Student: The target is a PE family protein from Prauserella: MDLETAEGLVAKADWIVDQLEEQATIARELTSTQPPAEDPGSVHFNNVAVRMFELGADNVKAQWEHARAIAEKLRKALNVYKESDEQAGTDVKNAGGGDGGGLYN

The starting minibinder is: DLFEQAKIFLEVLENTNELFSEFMAEIKKFIKIISKPIESKEDDKEKKKQLKQLEKELKDEVEIFEKEDKNLKKIIEFVKKFIEALKPEEDQ

Backbone model:
Amino acid sequence: MDLETAEGLVAKADWIVDQLEEQATIARELTSTQPPAEDPGSVHFNNVAVRMFELGADNVKAQWEHARAIAEKLRKALNVYKESDEQAGTDVKNAGGGDGGGLYN
Amino acid sequence: DLFEQAKIFLEVLENTNELFSEFMAEIKKFIKIISKPIESKEDDKEKKKQLKQLEKELKDEVEIFEKEDKNLKKIIEFVKKFIEALKPEEDQ
Repeated sequence: MDLETAEGLVAKADWIVDQLEEQATIARELTSTQPPAEDPGSVHFNNVAVRMFELGADNVKAQWEHARAIAEKLRKALNVYKESDEQAGTDVKNAGGGDGGGLYN
Repeated sequence: DLFEQAKIFLEVLENTNELFSEFMAEIKKFIKIISKPIESKEDDKEKKKQLKQLEKELKDEVEIFEKEDKNLKKIIEFVKKFIEALKPEEDQ
């Protein structure tokens, strides 16, 4: 029960890391901003936009990289948890004829 | 077009914020599972120590994430204001 729940949580975390990588890629591509017309007001907004896009893209990338590192720690903790649970459950009545070992949560 | 580009950028930031919130929720649920007392035999002491250390590391990471979350929300608010300043006059 708890092991299957923990496995599901780590799998979802890995999926979220992949989604964050996609957002980081899009954000980086958006940092390529060309100035609009040469109006003085347009130049001002473009200068602000360059800084704004850079700051946001850096933040998204940092979150993605940090989430990836944490997901690696979650996987490590899951493996240690699985080893502890398997040893604690060695005397468990094997329900191998039923659905006891399935991924069904 | 800068206005449209900024709106797409806002969508990216908002998607990131939602994903980040979900990620934090998963981490907290995982910590709750591994923090439960283990009824295992004594021969698991080394693994219990490893789990306790990893639990502490994960709790520390959640605190860092919460600071990053605040920074992202500040950026989102700034981008919203930037987009508002770019709106065509006929909106008001």

Tutor: Every structure and binding effect discussed here is computed, not measured.

Student: What happens with K to I at position 47 and L to H at position 51 of the binder?

Tutor: K47 rests against target V80 and E83, and L51 against target V80 and Y81. Predicted binding is about the same, so the start remains the working design. I47 only grazes target S84, and H51 target Y81, suggesting the original contacts contribute little.

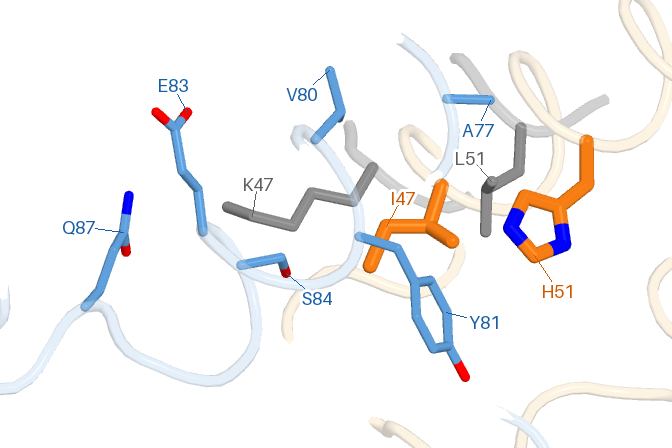
K to I at position 47 and L to H at position 51 near target V80, Y81 and S84, with old side chains gray, new ones orange and target residues blue. These views use one predicted model apiece and draw its polar contacts as dashes; the text follows the consensus of the predictions, so the two can differ.

Student: And L to Q at position 2, with A to W at position 85?

Tutor: Both original residues touch target F45, and L2 also meets target A49 and F53. The pair leaves predicted binding essentially unchanged and is dropped. Q2 hydrogen-bonds to target N46, perhaps offsetting lost packing, while W85 finds no new partner.

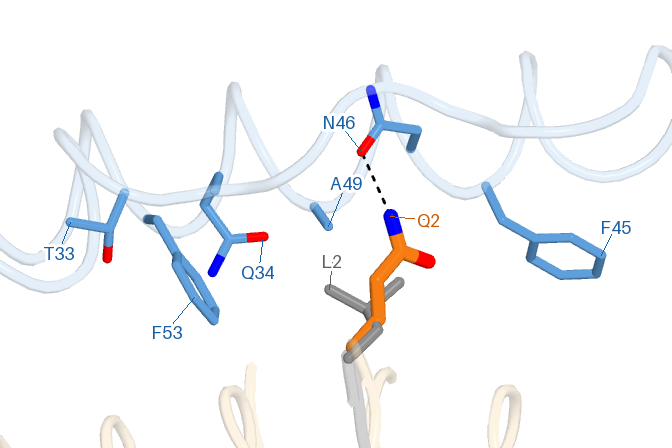
L to Q at position 2, near target F45, N46 and F53.

Student: What about K to I at position 47 with L to F at position 58?

Tutor: K47 meets target V80 and E83, while L58, in the second helix, touches target L74. This is predicted to boost binding and becomes the working design. I47 lies against target S84 and Q87, and F58 spans target I70, K73, L74 and A77. The ring plausibly covers that largely nonpolar patch better, though neither substitution is tested alone.

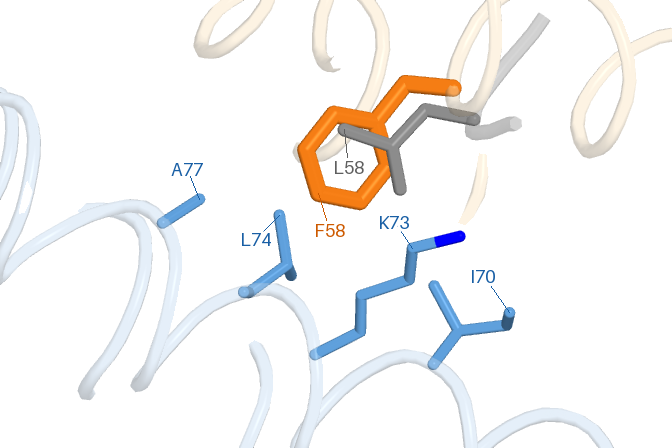
L to F at position 58, near target I70, K73, L74 and A77.

Student: Then Q to G at position 53 and F to Q at position 58?

Tutor: Binder Q53 has no steady target contact, while F58 covers the patch just described. The substitutions are predicted to diminish binding and are discarded. G53 stays out of contact, and Q58 only brushes target K73 and L74. Lost packing is a likely cause, although glycine may also destabilize the helix.

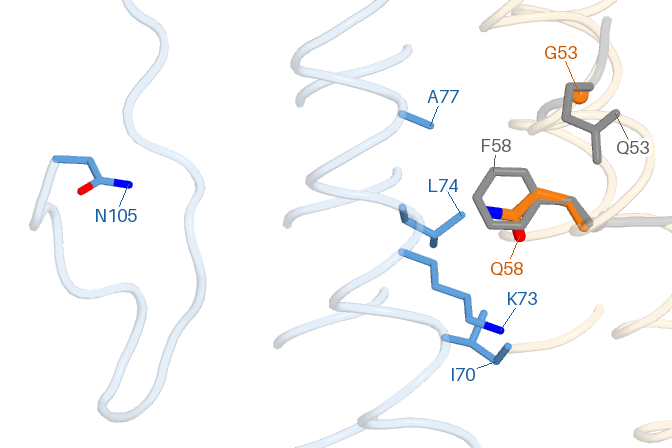
F to Q at position 58 and Q to G at position 53, with target I70, K73 and L74.

Student: How do F to W at position 9 and N to H at position 15 fare?

Tutor: In the first helix, F9 sits among target A27, L30, F53 and G56, and N15 touches target Q23. Diminished binding is predicted, so neither stays. H15 keeps its partner and W9 adds target T31 and A57, but binder V12 loses target Q23, I26 and A27. The bulkier ring may displace neighbouring packing.

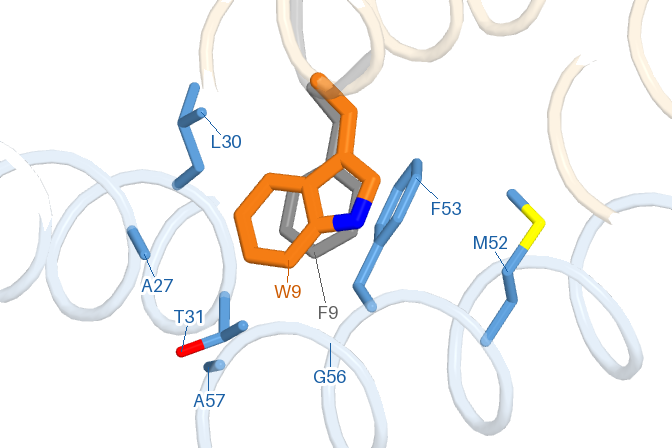
F to W at position 9, among target A27, L30, F53 and G56.

Student: What of L to Y at position 54 with F to H at position 82?

Tutor: L54 contacts target A77 and V80, and F82 covers target F45, V48, A49 and M52. Predicted binding holds level, and the working design stands. Y54 meets target K73, K76 and A77, while H82 retains only target M52. A gain and a loss may cancel, or both may be unimportant.

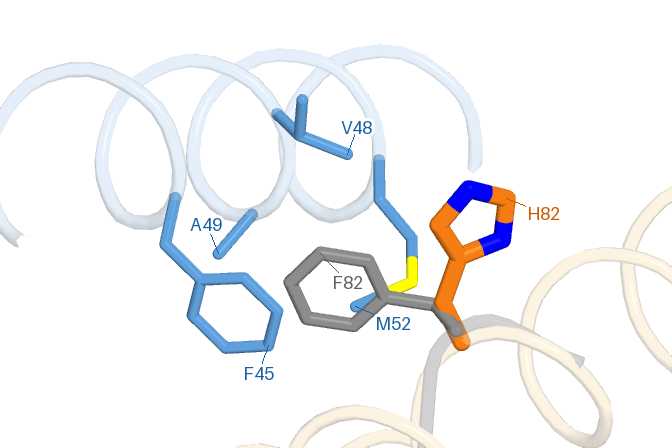
F to H at position 82, near target F45, V48, A49 and M52.

Student: Suppose we take L to V at position 19 and E to Q at position 61?

Tutor: Binder L19 lies against target I16, Q19 and L20. E61 hydrogen-bonds to target H66 and touches target I70. This pair is predicted to diminish binding and is set aside. V19 keeps the same neighbours, and Q61 loses the hydrogen bond. Valine, shorter and less suited to helices, may fit less snugly, but the cause is unresolved.

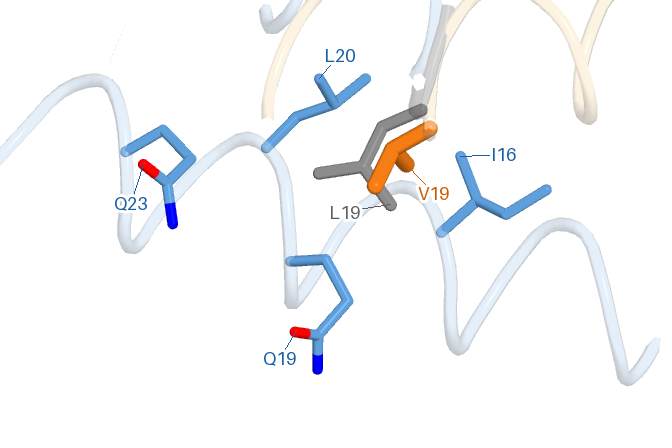
L to V at position 19, beside target I16, Q19 and L20.

Student: And I to V at position 64 with L to I at position 72?

Tutor: I64 touches target H66, and L72 target N59 and Q63. Little change in binding is predicted, so neither is kept. V64 preserves its contact, while I72 only skims its partners. These polar neighbours seem tolerant of small changes in shape.

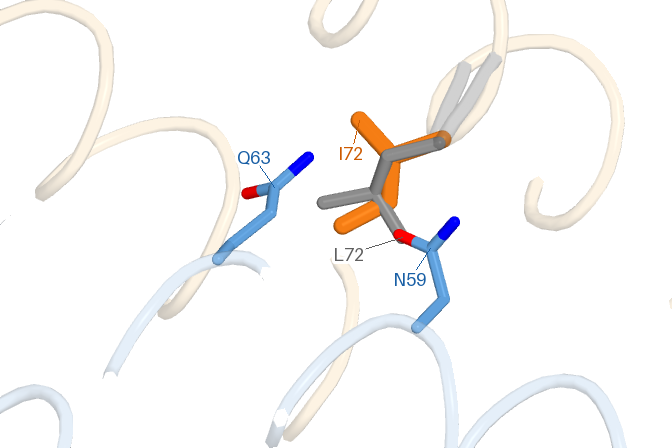
L to I at position 72, near target N59 and Q63.

Student: What about E to Y at position 61 and L to Y at position 72?

Tutor: E61 meets target H66 and I70, and L72 target N59 and Q63. Together the tyrosines are predicted to diminish binding, and both are dropped. Y72 keeps its partners, but Y61 retains only target I70. Binder I64 also loses target H66, and binder E68 its backbone hydrogen bond with target Q63, so the large rings may crowd this stretch.

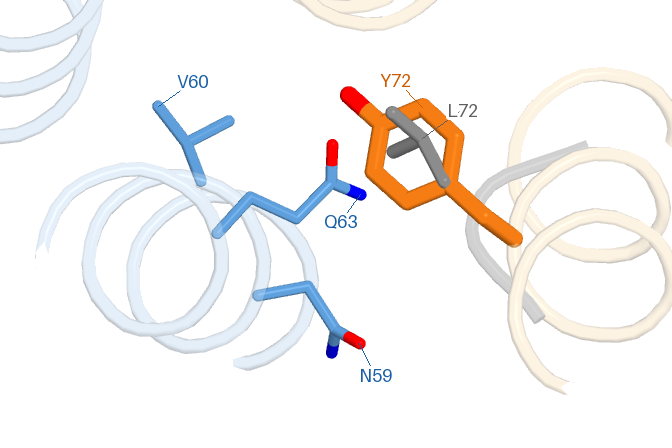
L to Y at position 72, near target N59, V60 and Q63.

Student: How about E to D at position 57 with F to Q at position 65?

Tutor: E57 forms a salt bridge with target K73, and F65 leans on target H66 and I70. The prediction is diminished binding, so the working design stays. D57 scarcely reaches target K73, and Q65 keeps only target H66. Either the shorter acid or the loss of hydrophobic bulk could be responsible.

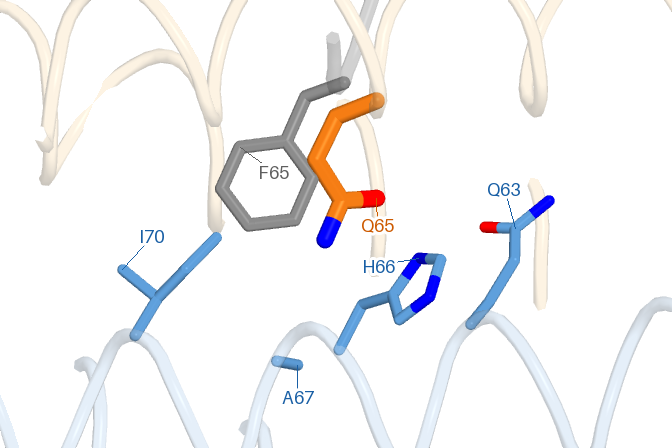
F to Q at position 65, near target H66 and I70.

Student: What follows from E to I at position 61 and A to F at position 85?

Tutor: E61 has its hydrogen bond to target H66, and A85 touches target F45. Binding is predicted to stay similar, and neither is adopted. I61 lies against target I70 and K73, so that hydrogen bond appears replaceable. F85 contacts target F45 while binder F82 and L86 lose it, which looks like a mere exchange.

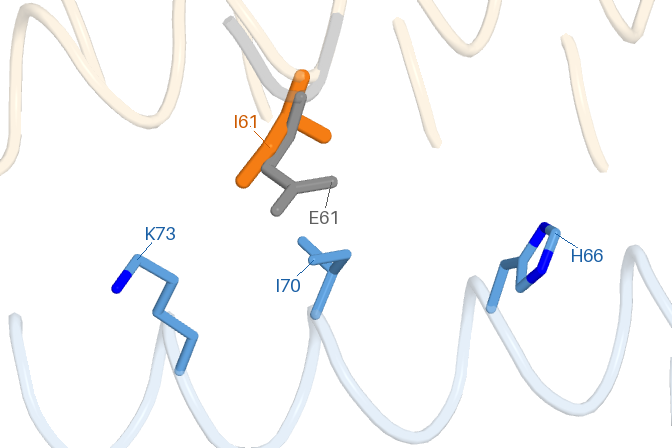
E to I at position 61, near target H66, I70 and K73.

Student: And E to I at position 26 with I to W at position 75?

Tutor: E26 makes a salt bridge with target K12, and I75 touches target L55, G56 and N59. This design ties with the working design in predicted binding and does not replace it. I26 nestles against target L9, K12 and A13, and W75 against target M52 and L55. New nonpolar contact may balance the lost charge pair and some lost first-helix packing.

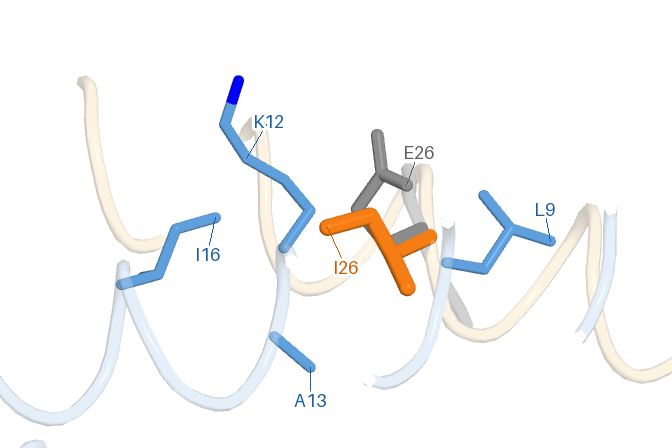
E to I at position 26, near target L9, K12 and A13.

Student: What about A to S at position 6 and L to Y at position 54?

Tutor: Binder A6 touches target F53, and L54 target A77 and V80. A boost in binding is predicted, making this the working design. S6 keeps its partner, Y54 lies along target K76 and A77, and binder L51 regains target Y81. A ring against lysine's hydrocarbon stem may help. However, the earlier design with Y54 and H82 shows no gain, so either H82 masks a benefit there or S6 contributes here.

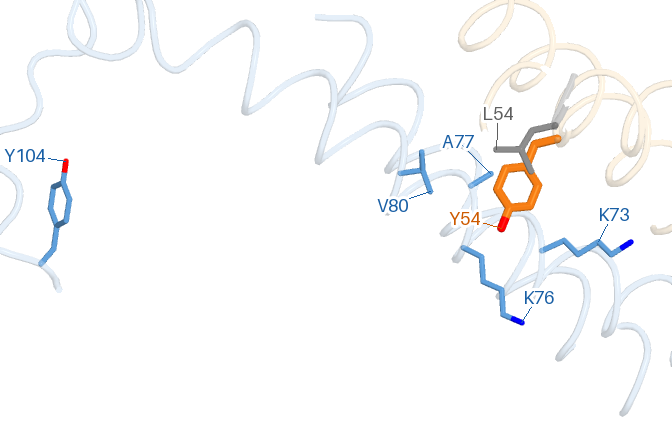
L to Y at position 54, near target K76, A77 and V80.

Student: How do Q to R at position 5 and D to M at position 44 compare?

Tutor: Q5 rests on target F53, and D44, in the binder's loop, grazes target Q87. Predicted binding hardly moves, so neither is retained. R5 hydrogen-bonds to target T33 and the backbone of target L30, while M44 meets target S84 and Q87. The contacts do not explain the lack of gain.

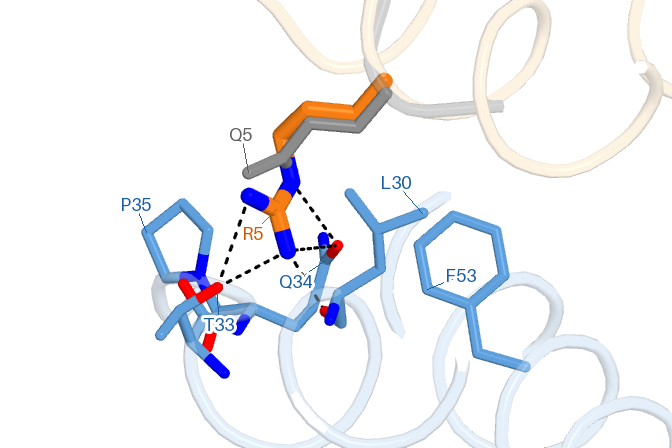
Q to R at position 5, near target L30, T33 and F53.

Student: Then F to L at position 65 and I to L at position 75?

Tutor: F65 contacts target H66 and I70, and I75 target L55 and N59. With no clear change in predicted binding, the working design remains. L65 holds both partners, while L75 only brushes target L55 and G56. Position 65 seems able to use a hydrophobic side chain without a ring.

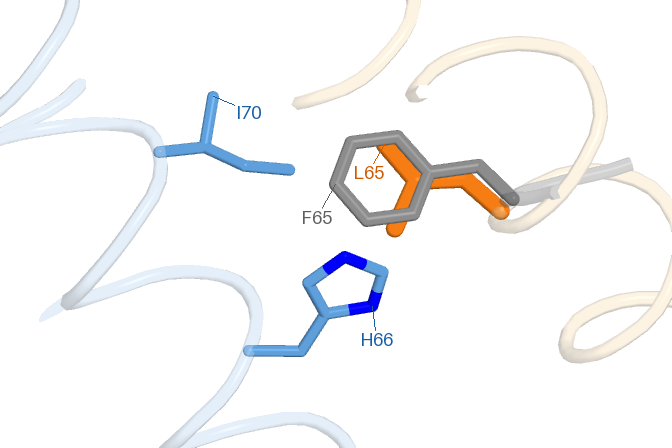
F to L at position 65, beside target H66 and I70.

Student: What of E to D at position 61 with F to W at position 78?

Tutor: E61 engages target H66 and I70, and F78 touches target M52. The pair is predicted to leave binding much as it is, and is not kept. D61 trades the hydrogen bond for a salt bridge with target K73, and W78 adds target L55. Again, position 61 appears to have alternatives.

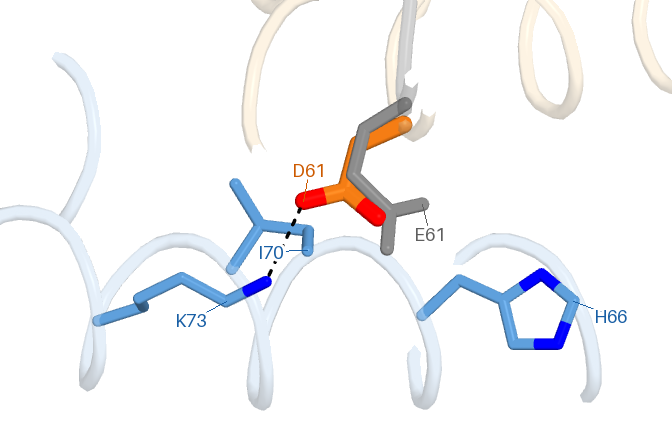
E to D at position 61, near target H66, I70 and K73.

Student: And D to M at position 44 with L to H at position 51?

Tutor: D44 skims target Q87, and L51 sits against target V80 and Y81. Comparable binding is expected, so neither carries forward. M44 reaches target S84 and Q87, while H51 keeps only target Y81. Binder D43 also comes near target D91, where repulsion might offset any gain.

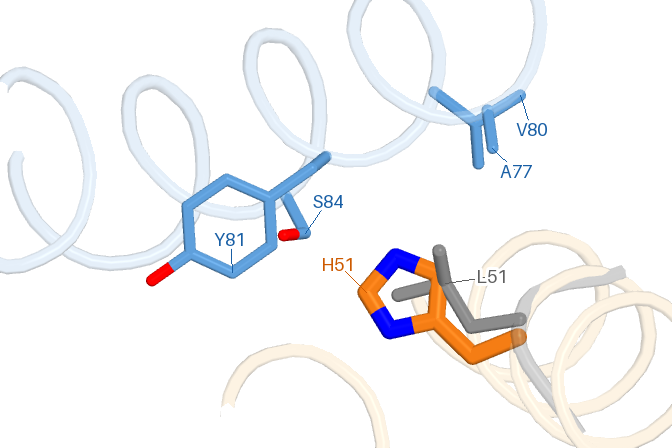
L to H at position 51, near target V80 and Y81.

Student: What happens with F to Y at position 9 and F to G at position 20?

Tutor: F9 occupies its site among target A27, L30, F53 and G56, and binder F20 touches target Q63. These substitutions are predicted to diminish binding and are discarded. Y9 adds hydrogen bonds to the backbone of target F53, G56 and A57, while G20 hardly reaches its partner. Burying a hydroxyl may cost more than those bonds repay, or glycine may loosen the helix.

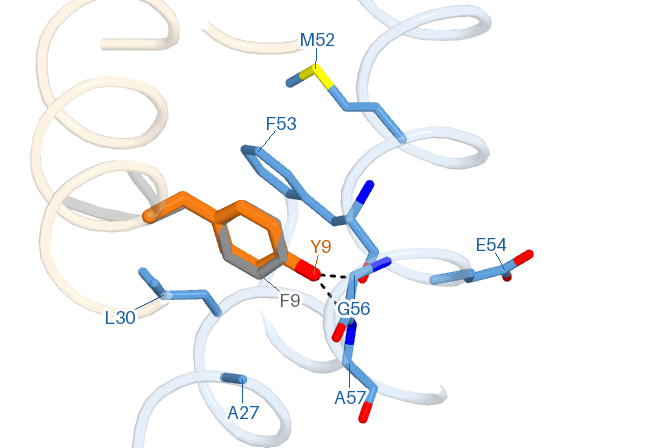
F to Y at position 9, among target L30, F53, G56 and A57.

Student: And F to S at position 20 with K to A at position 81?

Tutor: F20 touches target Q63, while binder K81 has no lasting target contact. Predicted binding is about level, and the working design stands. S20 hydrogen-bonds to target Q63, and A81 stays out of contact. The ring at position 20 therefore seems dispensable.

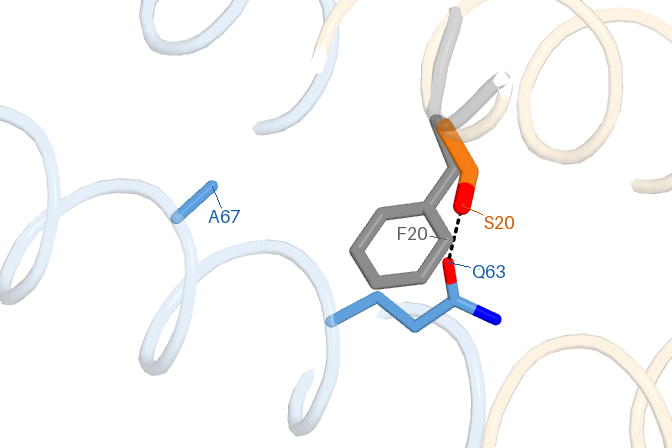
F to S at position 20, near target Q63 and A67.

Student: Which design comes out best overall?

Tutor: The one combining A to S at position 6, K to I at position 47, L to Y at position 54 and L to F at position 58. Together they are predicted to boost binding over the start, with a confidently modelled interface.

Its sequence is: DLFEQSKIFLEVLENTNELFSEFMAEIKKFIKIISKPIESKEDDKEIKKQLKQYEKEFKDEVEIFEKEDKNLKKIIEFVKKFIEALKPEEDQ

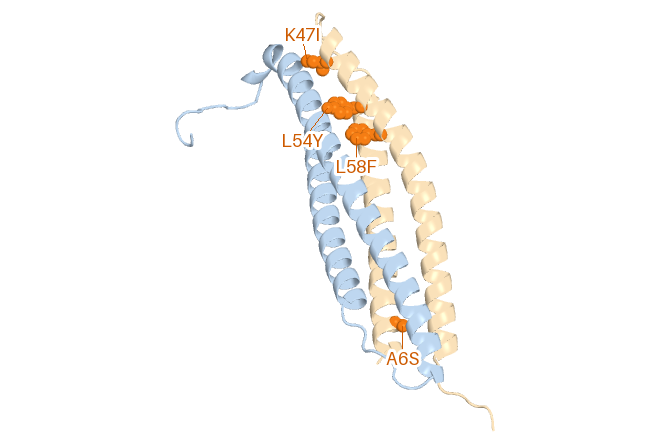
The final complex, with the target pale blue, the binder pale orange and side chains that differ from the start as orange spheres.

Student: So what does this target want from a binder?

Tutor: The predictions favor a long hydrophobic face laid along the target's helices. On the binder's first helix, that means phenylalanine at position 9 against target L30 and F53, and probably leucine at 19 against target I16 and L20. Binder F23 and F30 also pack broadly, though neither is varied.

On the second helix, they favor phenylalanine at 58 over target I70 and L74, tyrosine at 54 beside target K76 and A77, and phenylalanine or leucine at 65. Binder S6 and I47 accompany the gains, and E57 may be worth keeping for its salt bridge with target K73. Because substitutions come in pairs, each individual preference is an inference.

The predictions argue against designs with a larger or more polar ring at 9, glutamine at 58 or 65, tyrosines at both 61 and 72, or glycine within the helices. Positions 44, 51 and 75 look more forgiving. Extra hydrogen bonds do not reliably boost predicted binding, and the better prospect appears to be nonpolar surface that fits without displacing its neighbours.